Mutations in a nanobody designed against a DUF4286 domain-containing protein

The target was a DUF4286 domain-containing protein from Bacteroidota.

Target sequence: MILYNVTTSLDPEIEEQWVSFMRDTHIPEVMATGFFIKSQLCRLLNEEDNGVTYAAQYYCVSLNQLEEYQEVAAPALREAVEKHFSGRYASFRTMLEIVE

Starting nanobody, numbered sequentially along the chain: EVQLVESGGGLVQPGGSLRLSCAASGFTISDYLSSWVRQAPGKGLEWIGRITESGSTNYNPSLKSLVTISRDNSKNTLYLQMNSLRAEDTATYYCARLDFIRPPGSSRPYLDTIYWGQGTTVTVSS

Predicted structure:
Amino acid sequence: MILYNVTTSLDPEIEEQWVSFMRDTHIPEVMATGFFIKSQLCRLLNEEDNGVTYAAQYYCVSLNQLEEYQEVAAPALREAVEKHFSGRYASFRTMLEIVE
Amino acid sequence: EVQLVESGGGLVQPGGSLRLSCAASGFTISDYLSSWVRQAPGKGLEWIGRITESGSTNYNPSLKSLVTISRDNSKNTLYLQMNSLRAEDTATYYCARLDFIRPPGSSRPYLDTIYWGQGTTVTVSS
């Protein structure tokens, strides 16, 4: 099982708008593609300076499925985020293998 | 106008079965890939499965033995059959149409647009 983790640092002024977009539009669209079987949105706690950071987490059955997602679906979905929030966020992506 | 309308939700007892419907209008259901997704109260989204234009199905491995997706082209309707229902299956269930397009010069399709239904709620409770 692969955990695709997207950590996003936000301009604090857009937090509410970004969370609503993620919850109501973006995460549903990612999930509808069928490349991920489960999702969750987490807020980073205990930041040093009142930073606003979230982790969007997606579960994928294999690395091959995640690679296919990156090719056929991710460009449109990333572009949608950029259209709404250009210049107001930065994302960092990690791929984790679940060893349990 | 493209519309998807889910129905068939309601209260069901544990161990029961339920068939949800997704009625399509403004397009032909068999021309597009369709997915079922659910969300339990206070939980993240869970993908249930999909059906392709040709009728091939693919399922979430944890749900594969409990669910079946089918399509009736004469009624322009997608179905989700669920069996052996448990309290953890309480959720709002959504169908979605996925539009993949092939841009000029591209050898593979890309996701363009997703259309959603409004959802239908299933409650599994004794």
């Amino acid at each position: 099982m692969i955990l695709y983790n997207v950590t996003t640092s936000l301009d604090p002024e857009i937090e509410e708008q970004w969370v609503s977009f993620m919850r109501d539009t973006h995460i549903p669209e990612v999930m509808a593609t069928g490349f991920f079987i489960k999702s969750q949105l987490c807020r980073l706690l205990n930041e040093e300076d009142n930073g606003v950071t979230y982790a969007a987490q997606y579960y994928c059955v294999s690395l091959n499925q995640l690679e296919e997602y990156q090719e056929v679906a991710a460009p449109a979905l990333r572009e949608a985020v950029e259209k709404h929030f250009s210049g107001r966020y930065a994302s960092f992506r990690t791929m984790l293998e679940i060893v349990e | 106008e493209v519309q998807l309308v889910e129905s068939g939700g309601g209260l069901v007892q544990p161990g029961g079965s339920l068939r949800l419907s997704c009625a399509a209008s403004g397009f032909t259901i068999s021309d597009y890939l369709s997915s079922w997704v659910r969300q339990a109260p206070g939980k993240g989204l869970e993908w249930i499965g999909r059906i392709t234009e040709s009728g091939s199905t693919n399922y979430n491995p944890s749900l594969k033995s409990l669910v079946t997706i089918s399509r009736d082209n004469s009624k322009n309707t997608l179905y989700l059959q669920m069996n052996s229902l448990r309290a953890e299956d309480t959720a709002t269930y959504y169908c979605a149409r996925l539009d993949f397009i092939r841009p000029p010069g591209s050898s593979r399709p890309y996701l363009d647009t997703i259309y959603w239904g409004q959802g239908t709620t299933v409650t599994v409770s004794s």

All structures and binding changes came from a model's prediction of each variant's interface, not from measurement.

The first variant put glutamine in place of Leu98, isoleucine in place of Leu111 and glutamate in place of Ile114, all in the binder's CDR3 loop, and was predicted to weaken binding greatly. In the parent, Leu98 lay against target Ala32 and Thr33, and Ile114 against target Glu29 and Ala32. Binder Leu111 touched target Ala73 and Leu77 and shared a backbone hydrogen bond with target Val72. The variant could not be placed reliably. Lost nonpolar contact or repulsion from target Glu29 may have contributed, but the mutations were not separated. The starting design remained the parent.

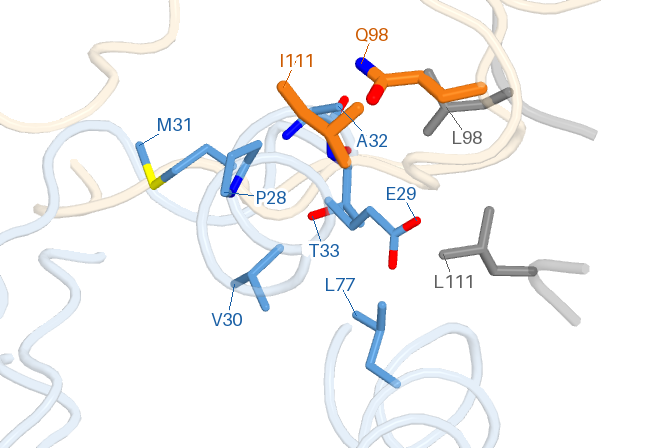
Binder Ile111 and Gln98 overlaid on the parent's pose near target Ala32, Thr33 and Leu77, with old side chains gray, new ones orange and target residues blue. These views use one predicted model apiece and draw its polar contacts as dashes; the discussion ignores those that don't recur across predictions.

Arginine in place of the binder's Ser106 left predicted binding essentially unchanged. Neither side chain made lasting contact with the target from this CDR3 position. Binder Phe100 settled against target Val72 without evident benefit, and the parent was retained.

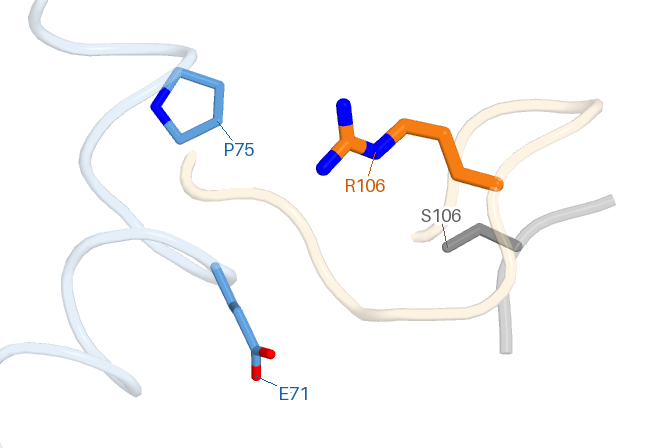
Arginine in place of binder Ser106, with target Glu71 and Pro75.

With tyrosine in place of Arg108, phenylalanine in place of Tyr110 and valine in place of Ile114 in CDR3, the predicted effect was neutral. Binder Arg108 had formed salt bridges with target Glu68 and Glu71, whereas the tyrosine found no steady partner. Binder Phe110 still rested on target Val72, and Val114 reached target Glu29 but no longer Ala32. The salt bridges thus seemed dispensable, unless the other mutations compensated. The variant was not kept.

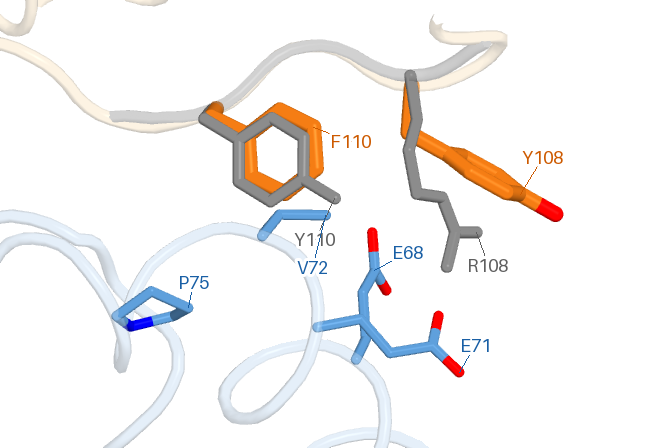
Tyrosine in place of binder Arg108 and phenylalanine in place of Tyr110, with target Glu68, Glu71, Val72 and Pro75.

Tyrosine in place of the binder's Phe100, together with lysine in place of Ile114, had a strongly negative predicted effect. Phe100 had only grazed target Val72, while Ile114 had covered Glu29 and Ala32 on a target helix. No dependable complex emerged, and the parent stood. Both charges had now fared badly at binder position 114, suggesting that it disfavored charged side chains, although neither was tested alone.

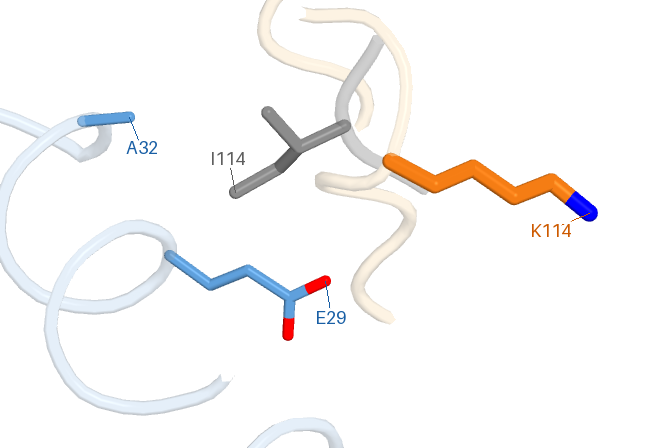
Lysine in place of binder Ile114, overlaid on the parent's pose beside target Glu29 and Ala32.

Lysine in place of Pro109 in CDR3 was predicted to strengthen binding. Both residues merely brushed target Val72, so local contacts did not explain the gain, though framework Asn60 acquired a hydrogen bond to the backbone of target Ile37. Removing proline may have relaxed the loop, or the positive charge may have suited this acidic target. The variant became the parent.

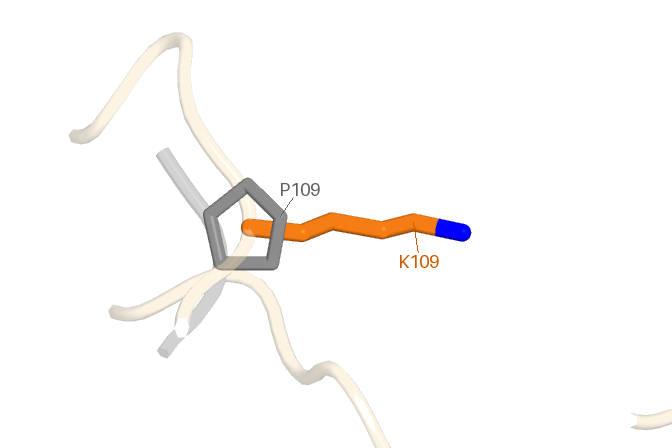
Lysine in place of binder Pro109, with no target residue near enough to draw.

A variant with arginine in place of Ser106 and phenylalanine in place of Asp112 in CDR3 was predicted to weaken binding. Neither position engaged the target consistently before or after, leaving the loss unexplained. The parent was unchanged.

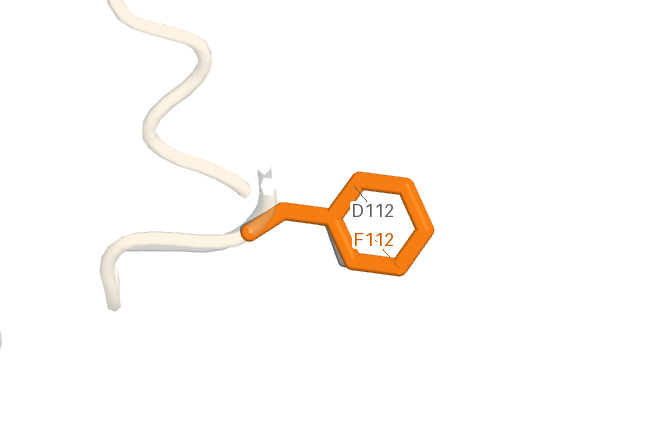
Phenylalanine in place of binder Asp112, with no target residue in drawing range.

For lysine in place of Ser107, phenylalanine in place of Asp112 and threonine in place of Ile114 in CDR3, the predicted effect was positive. This time binder Phe112 lay against target Ala76. Binder position 107 stayed free of the target, and Thr114 gave up the isoleucine's contacts. Binder Tyr110 shifted from target Glu71 to Pro75 and Ala76, and binder Leu111 reached target Thr33, while the binder's Asn60 hydrogen bond and its Arg108 salt bridge to target Glu68 disappeared. The smaller residue at 114 may have let the loop seat the new ring, but this was not isolated. All three mutations were carried forward.

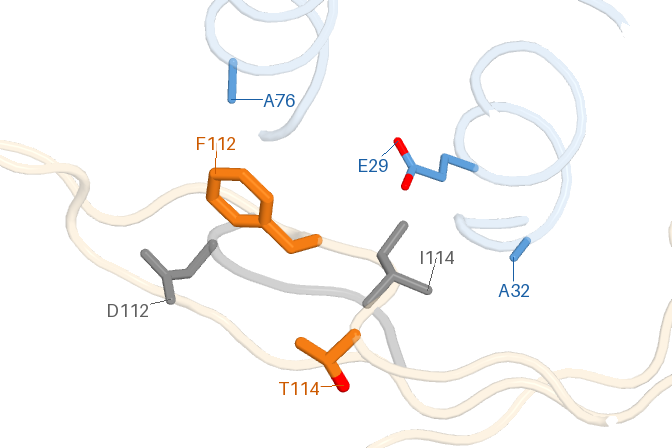
Threonine in place of binder Ile114 and phenylalanine in place of Asp112, with target Glu29, Ala32 and Ala76.

Tyrosine in place of the binder's Phe100, now alone, made no appreciable difference to predicted binding and was not adopted. Either ring only skimmed target Val72. This pointed to Lys114 as the likelier cause of the earlier loss with Tyr100, although the parent had since changed.

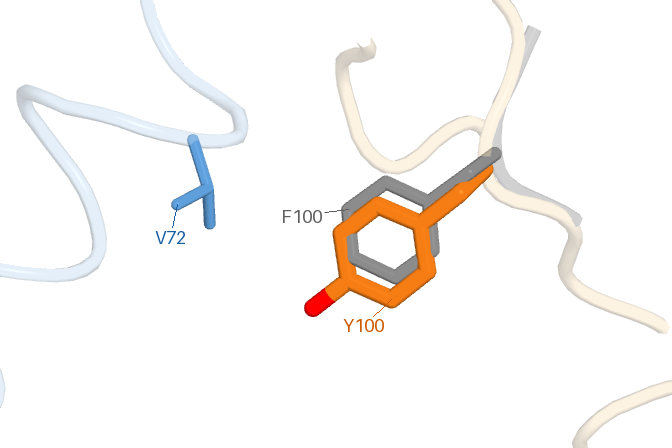
Tyrosine in place of binder Phe100, with target Val72.

Restoring aspartate in place of the binder's Phe112 had a negative predicted effect. The aspartate hardly reached target Ala76, and the loop's earlier contacts partly returned: binder Tyr110 left target Pro75 and Ala76 for Glu71, binder Leu111 left target Thr33 for Ala73, and binder Arg108 again paired with target Glu68. Phe112 therefore contributed in this background, probably because a nonpolar ring suited the helix surface at target Ala76 better than a carboxylate. It stayed in the parent.

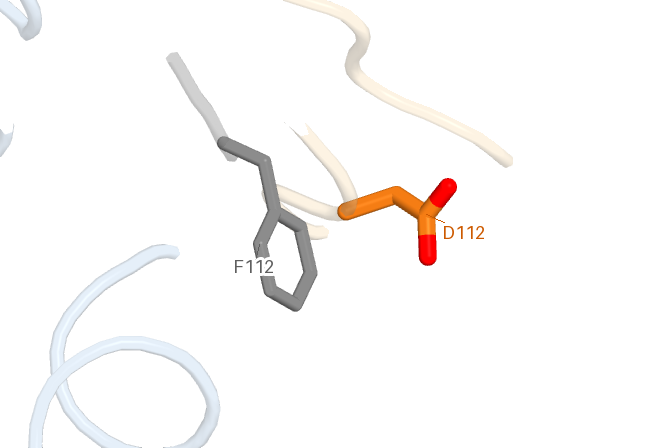
Aspartate in place of binder Phe112, with the parent overlaid on the new pose and no target residue near enough to draw.

Lysine in place of Tyr110, tryptophan in place of Leu111 and alanine in place of Thr113 in CDR3 were together predicted to weaken binding sharply. In the parent, Tyr110 covered target Val72, Pro75 and Ala76, and Leu111 touched target Thr33 while bonding to the backbone of Val72. Binder Thr113 sat against target Glu29 and Ala32 and hydrogen bonded to the Glu29 backbone. The variant's placement was uncertain, so lost ring contact, crowding by tryptophan and the missing hydroxyl all remained possible causes. It was discarded.

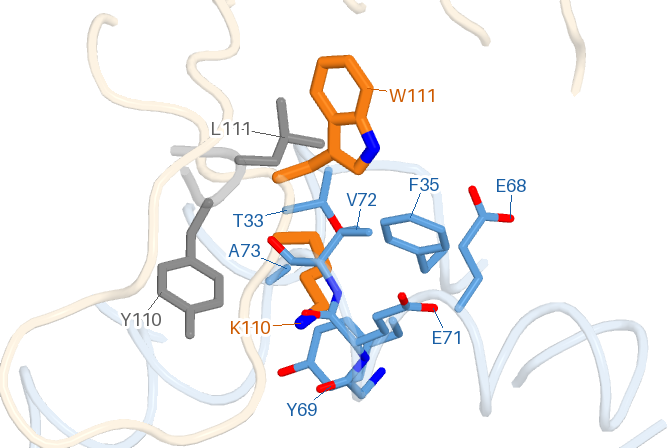
Binder Lys110 and Trp111 overlaid on the parent's pose near target Thr33, Phe35, Glu71, Val72 and Ala73.

The next variant carried methionine in place of Ser35 in CDR1, glutamine in place of Arg50 in CDR2 and methionine in place of Phe100 in CDR3, and its predicted effect was strongly negative. Binder Ser35 and Arg50 had hydrogen bonded to the backbone of target Ala32 and Thr33, respectively, at the end of a helix. Methionine could not replace the serine hydroxyl, and glutamine may have been too short, but no trustworthy complex was obtained to confirm either idea. The parent was retained.

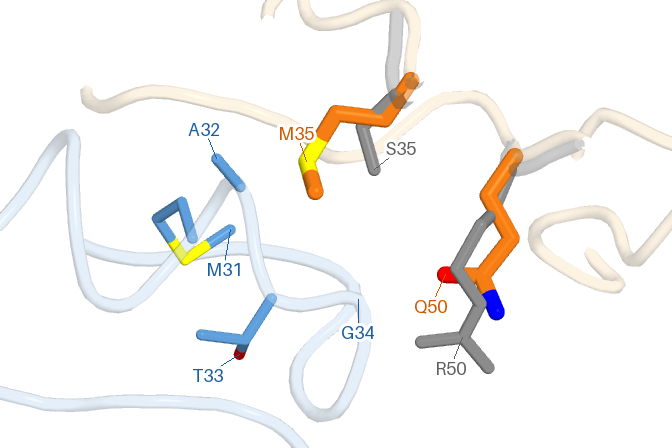
Binder Met35 and Gln50 overlaid on the parent's pose near target Met31, Ala32, Thr33 and Gly34.

Isoleucine in place of Leu33 in CDR1, with arginine in place of Pro104 in CDR3, was predicted to strengthen binding. Binder position 33 had no regular partner in either form. Arg104, unlike the proline, lay along target Glu79 and formed a salt bridge with it. Binder Ile101 and Pro103 also closed onto target Ala76, with Pro103 reaching Glu79, while binder Tyr110 and Leu111 released target Ala76 and Thr33, respectively. The charge pair plausibly drew more of the loop onto this helix. Both mutations entered the parent.

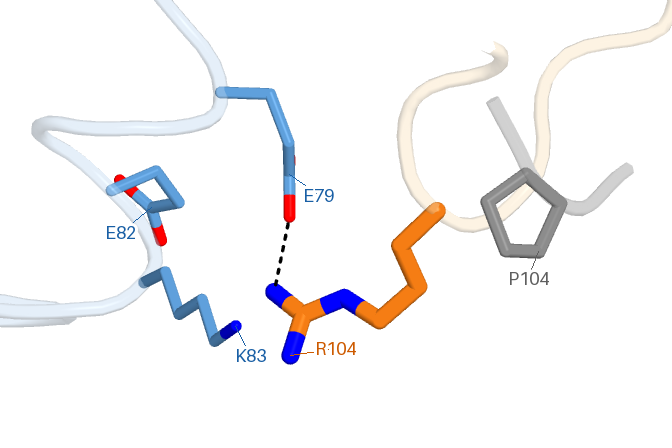
Arginine in place of binder Pro104, with the parent overlaid on the new pose near target Glu79, Glu82 and Lys83.

Glycine in place of the binder's Ser35, arginine in place of Pro103 and arginine in place of Tyr110 had a large negative predicted effect. These mutations removed the hydroxyl bonded to target Ala32, the proline against target Ala76 and Glu79, and the aromatic ring on target Val72 and Pro75. No clear binding arrangement remained from which to apportion the loss, and the variant was dropped.

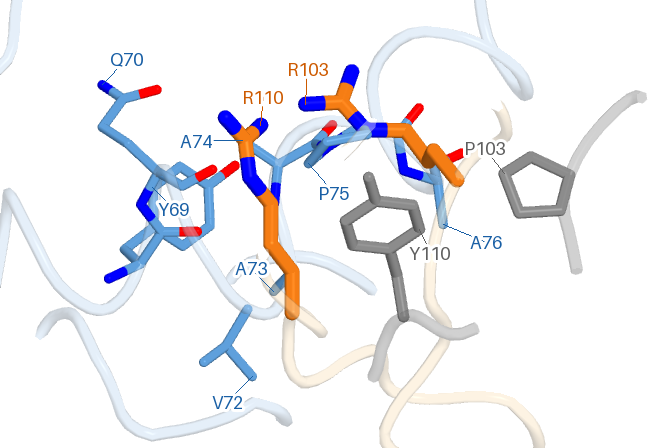
Binder Arg103 and Arg110 overlaid on the parent's pose near target Val72, Pro75 and Ala76.

Aspartate in place of the binder's Ser35 was predicted to weaken binding severely. The serine had fitted against target Ala32 and hydrogen bonded to its backbone, and this mutation alone left the complex without a reliable pose. A carboxylate would probably be costly to bury there and could not donate a hydrogen bond to a carbonyl. A need for a small, neutral donor would also fit the methionine and glycine variants. Ser35 was kept.

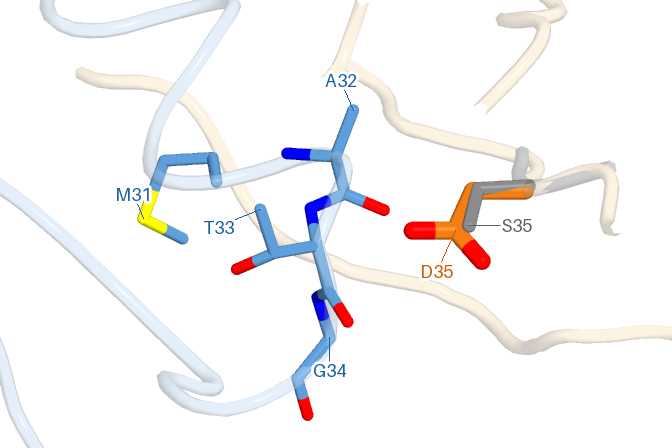
Aspartate in place of binder Ser35, overlaid on the parent's pose near target Met31, Ala32, Thr33 and Gly34.

With leucine in place of Pro103 and arginine in place of Tyr110 in CDR3, the predicted effect was strongly negative. Leu103 lost the proline's hold on target Ala76 and Glu79, and Arg110 touched target Val72 but not Pro75. Binder Leu111 gained target Ala73 and Leu77, but binder Ile101 left target Ala76, and binder Ser35 and Val37 no longer pressed against target Ala32. One or both of the replaced rings apparently helped seat the loop, and the parent kept both.

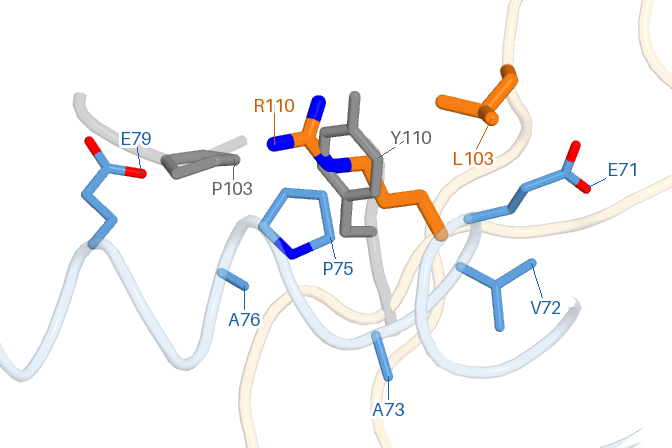
Arginine in place of binder Tyr110 and leucine in place of Pro103, with target Val72, Pro75, Ala76 and Glu79.

Glycine in place of Ser54 in CDR2 and proline in place of Arg104 in CDR3 were predicted to weaken binding greatly. Binder position 54 had no stable contact either way. The proline abolished the salt bridge to target Glu79, and binder Ile101 and Pro103 withdrew from target Ala76 and Glu79, respectively. This supported a role for Arg104, although it was never changed alone. The parent stood.

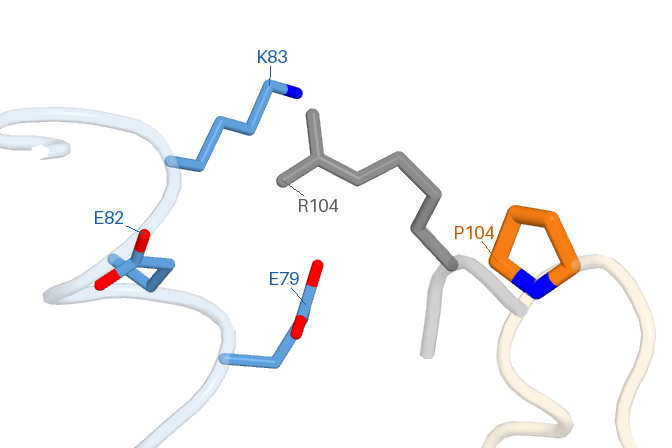
Proline in place of binder Arg104, with target Glu79, Glu82 and Lys83.

Methionine in place of Phe112 and alanine in place of Thr113 in CDR3 gave a large negative predicted effect. Phe112 had spanned two target helices, touching Glu29, Ala76, Leu77 and Ala80, whereas methionine reached only Ala76 and Leu77. Ala113 still touched target Glu29 but lost the hydrogen bond to its backbone and the contact with target Ala32. Binder Tyr110 gained target Glu71 and Ala73, while binder Ile101 left target Ala76 and Arg104 lay less closely along target Glu79. Either mutation could have loosened the loop, and neither was kept.

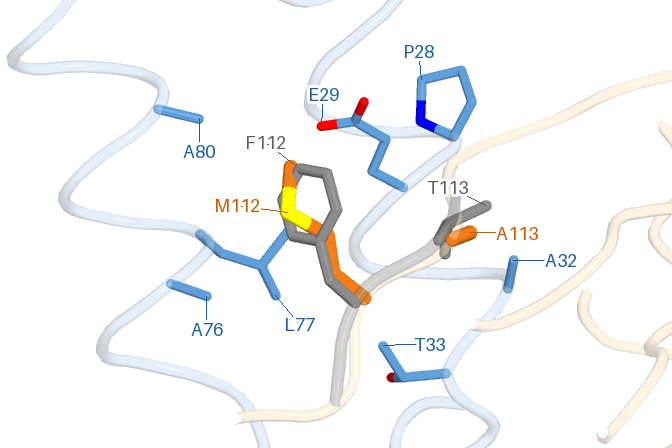
Methionine in place of binder Phe112 and alanine in place of Thr113, with target Glu29, Ala32, Ala76, Leu77 and Ala80.

The best design overall carried Ile33, Arg104, Lys107, Lys109, Phe112 and Thr114. Together these mutations were predicted to strengthen binding greatly over the starting nanobody, and the interface was modelled with confidence.

Final sequence: EVQLVESGGGLVQPGGSLRLSCAASGFTISDYISSWVRQAPGKGLEWIGRITESGSTNYNPSLKSLVTISRDNSKNTLYLQMNSLRAEDTATYYCARLDFIRPRGSKRKYLFTTYWGQGTTVTVSS

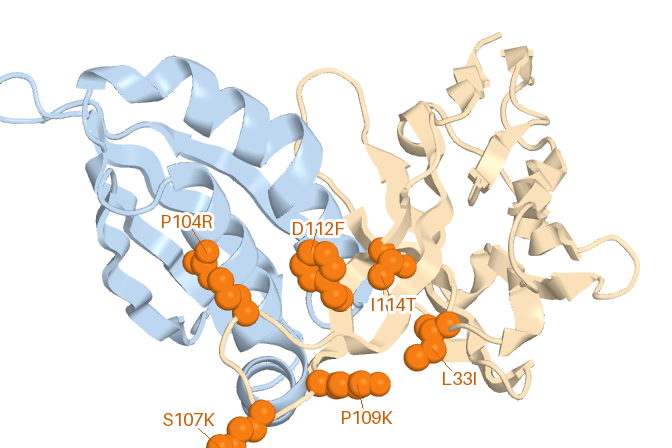
The whole final complex, with the target pale blue, the binder pale orange and side chains that differ from the start as orange spheres.

The predictions favored a binder that held the target helix ending at Thr33 and laid CDR3 along the helix running from target Glu71 to Lys83. At the first helix, binder Ser35, Arg50 and Thr113 supplied hydrogen bonds to the backbone, and binder Val37, Leu45, Leu98 and Trp116 supplied nonpolar contact. Framework Leu45 and Trp47 also paired backbone to backbone with target Ser39 and Ile37, though the framework was never varied. Along the second helix, the favored binder had isoleucine at 101 and proline at 103 near target Ala76, arginine at 104 facing target Glu79, and an aromatic ring at 110 on target Val72. Phenylalanine at 112 bridged the helices, with its benefit seen only alongside binder Lys107 and Thr114.

The predictions argued most directly against aspartate at binder position 35 or in place of the seated Phe112. On the less certain evidence of combined mutations, they also disfavored methionine or glycine at 35, charged residues at 114, positive ones at 110, alanine at 113, and replacement of the binder's Pro103 or Arg104.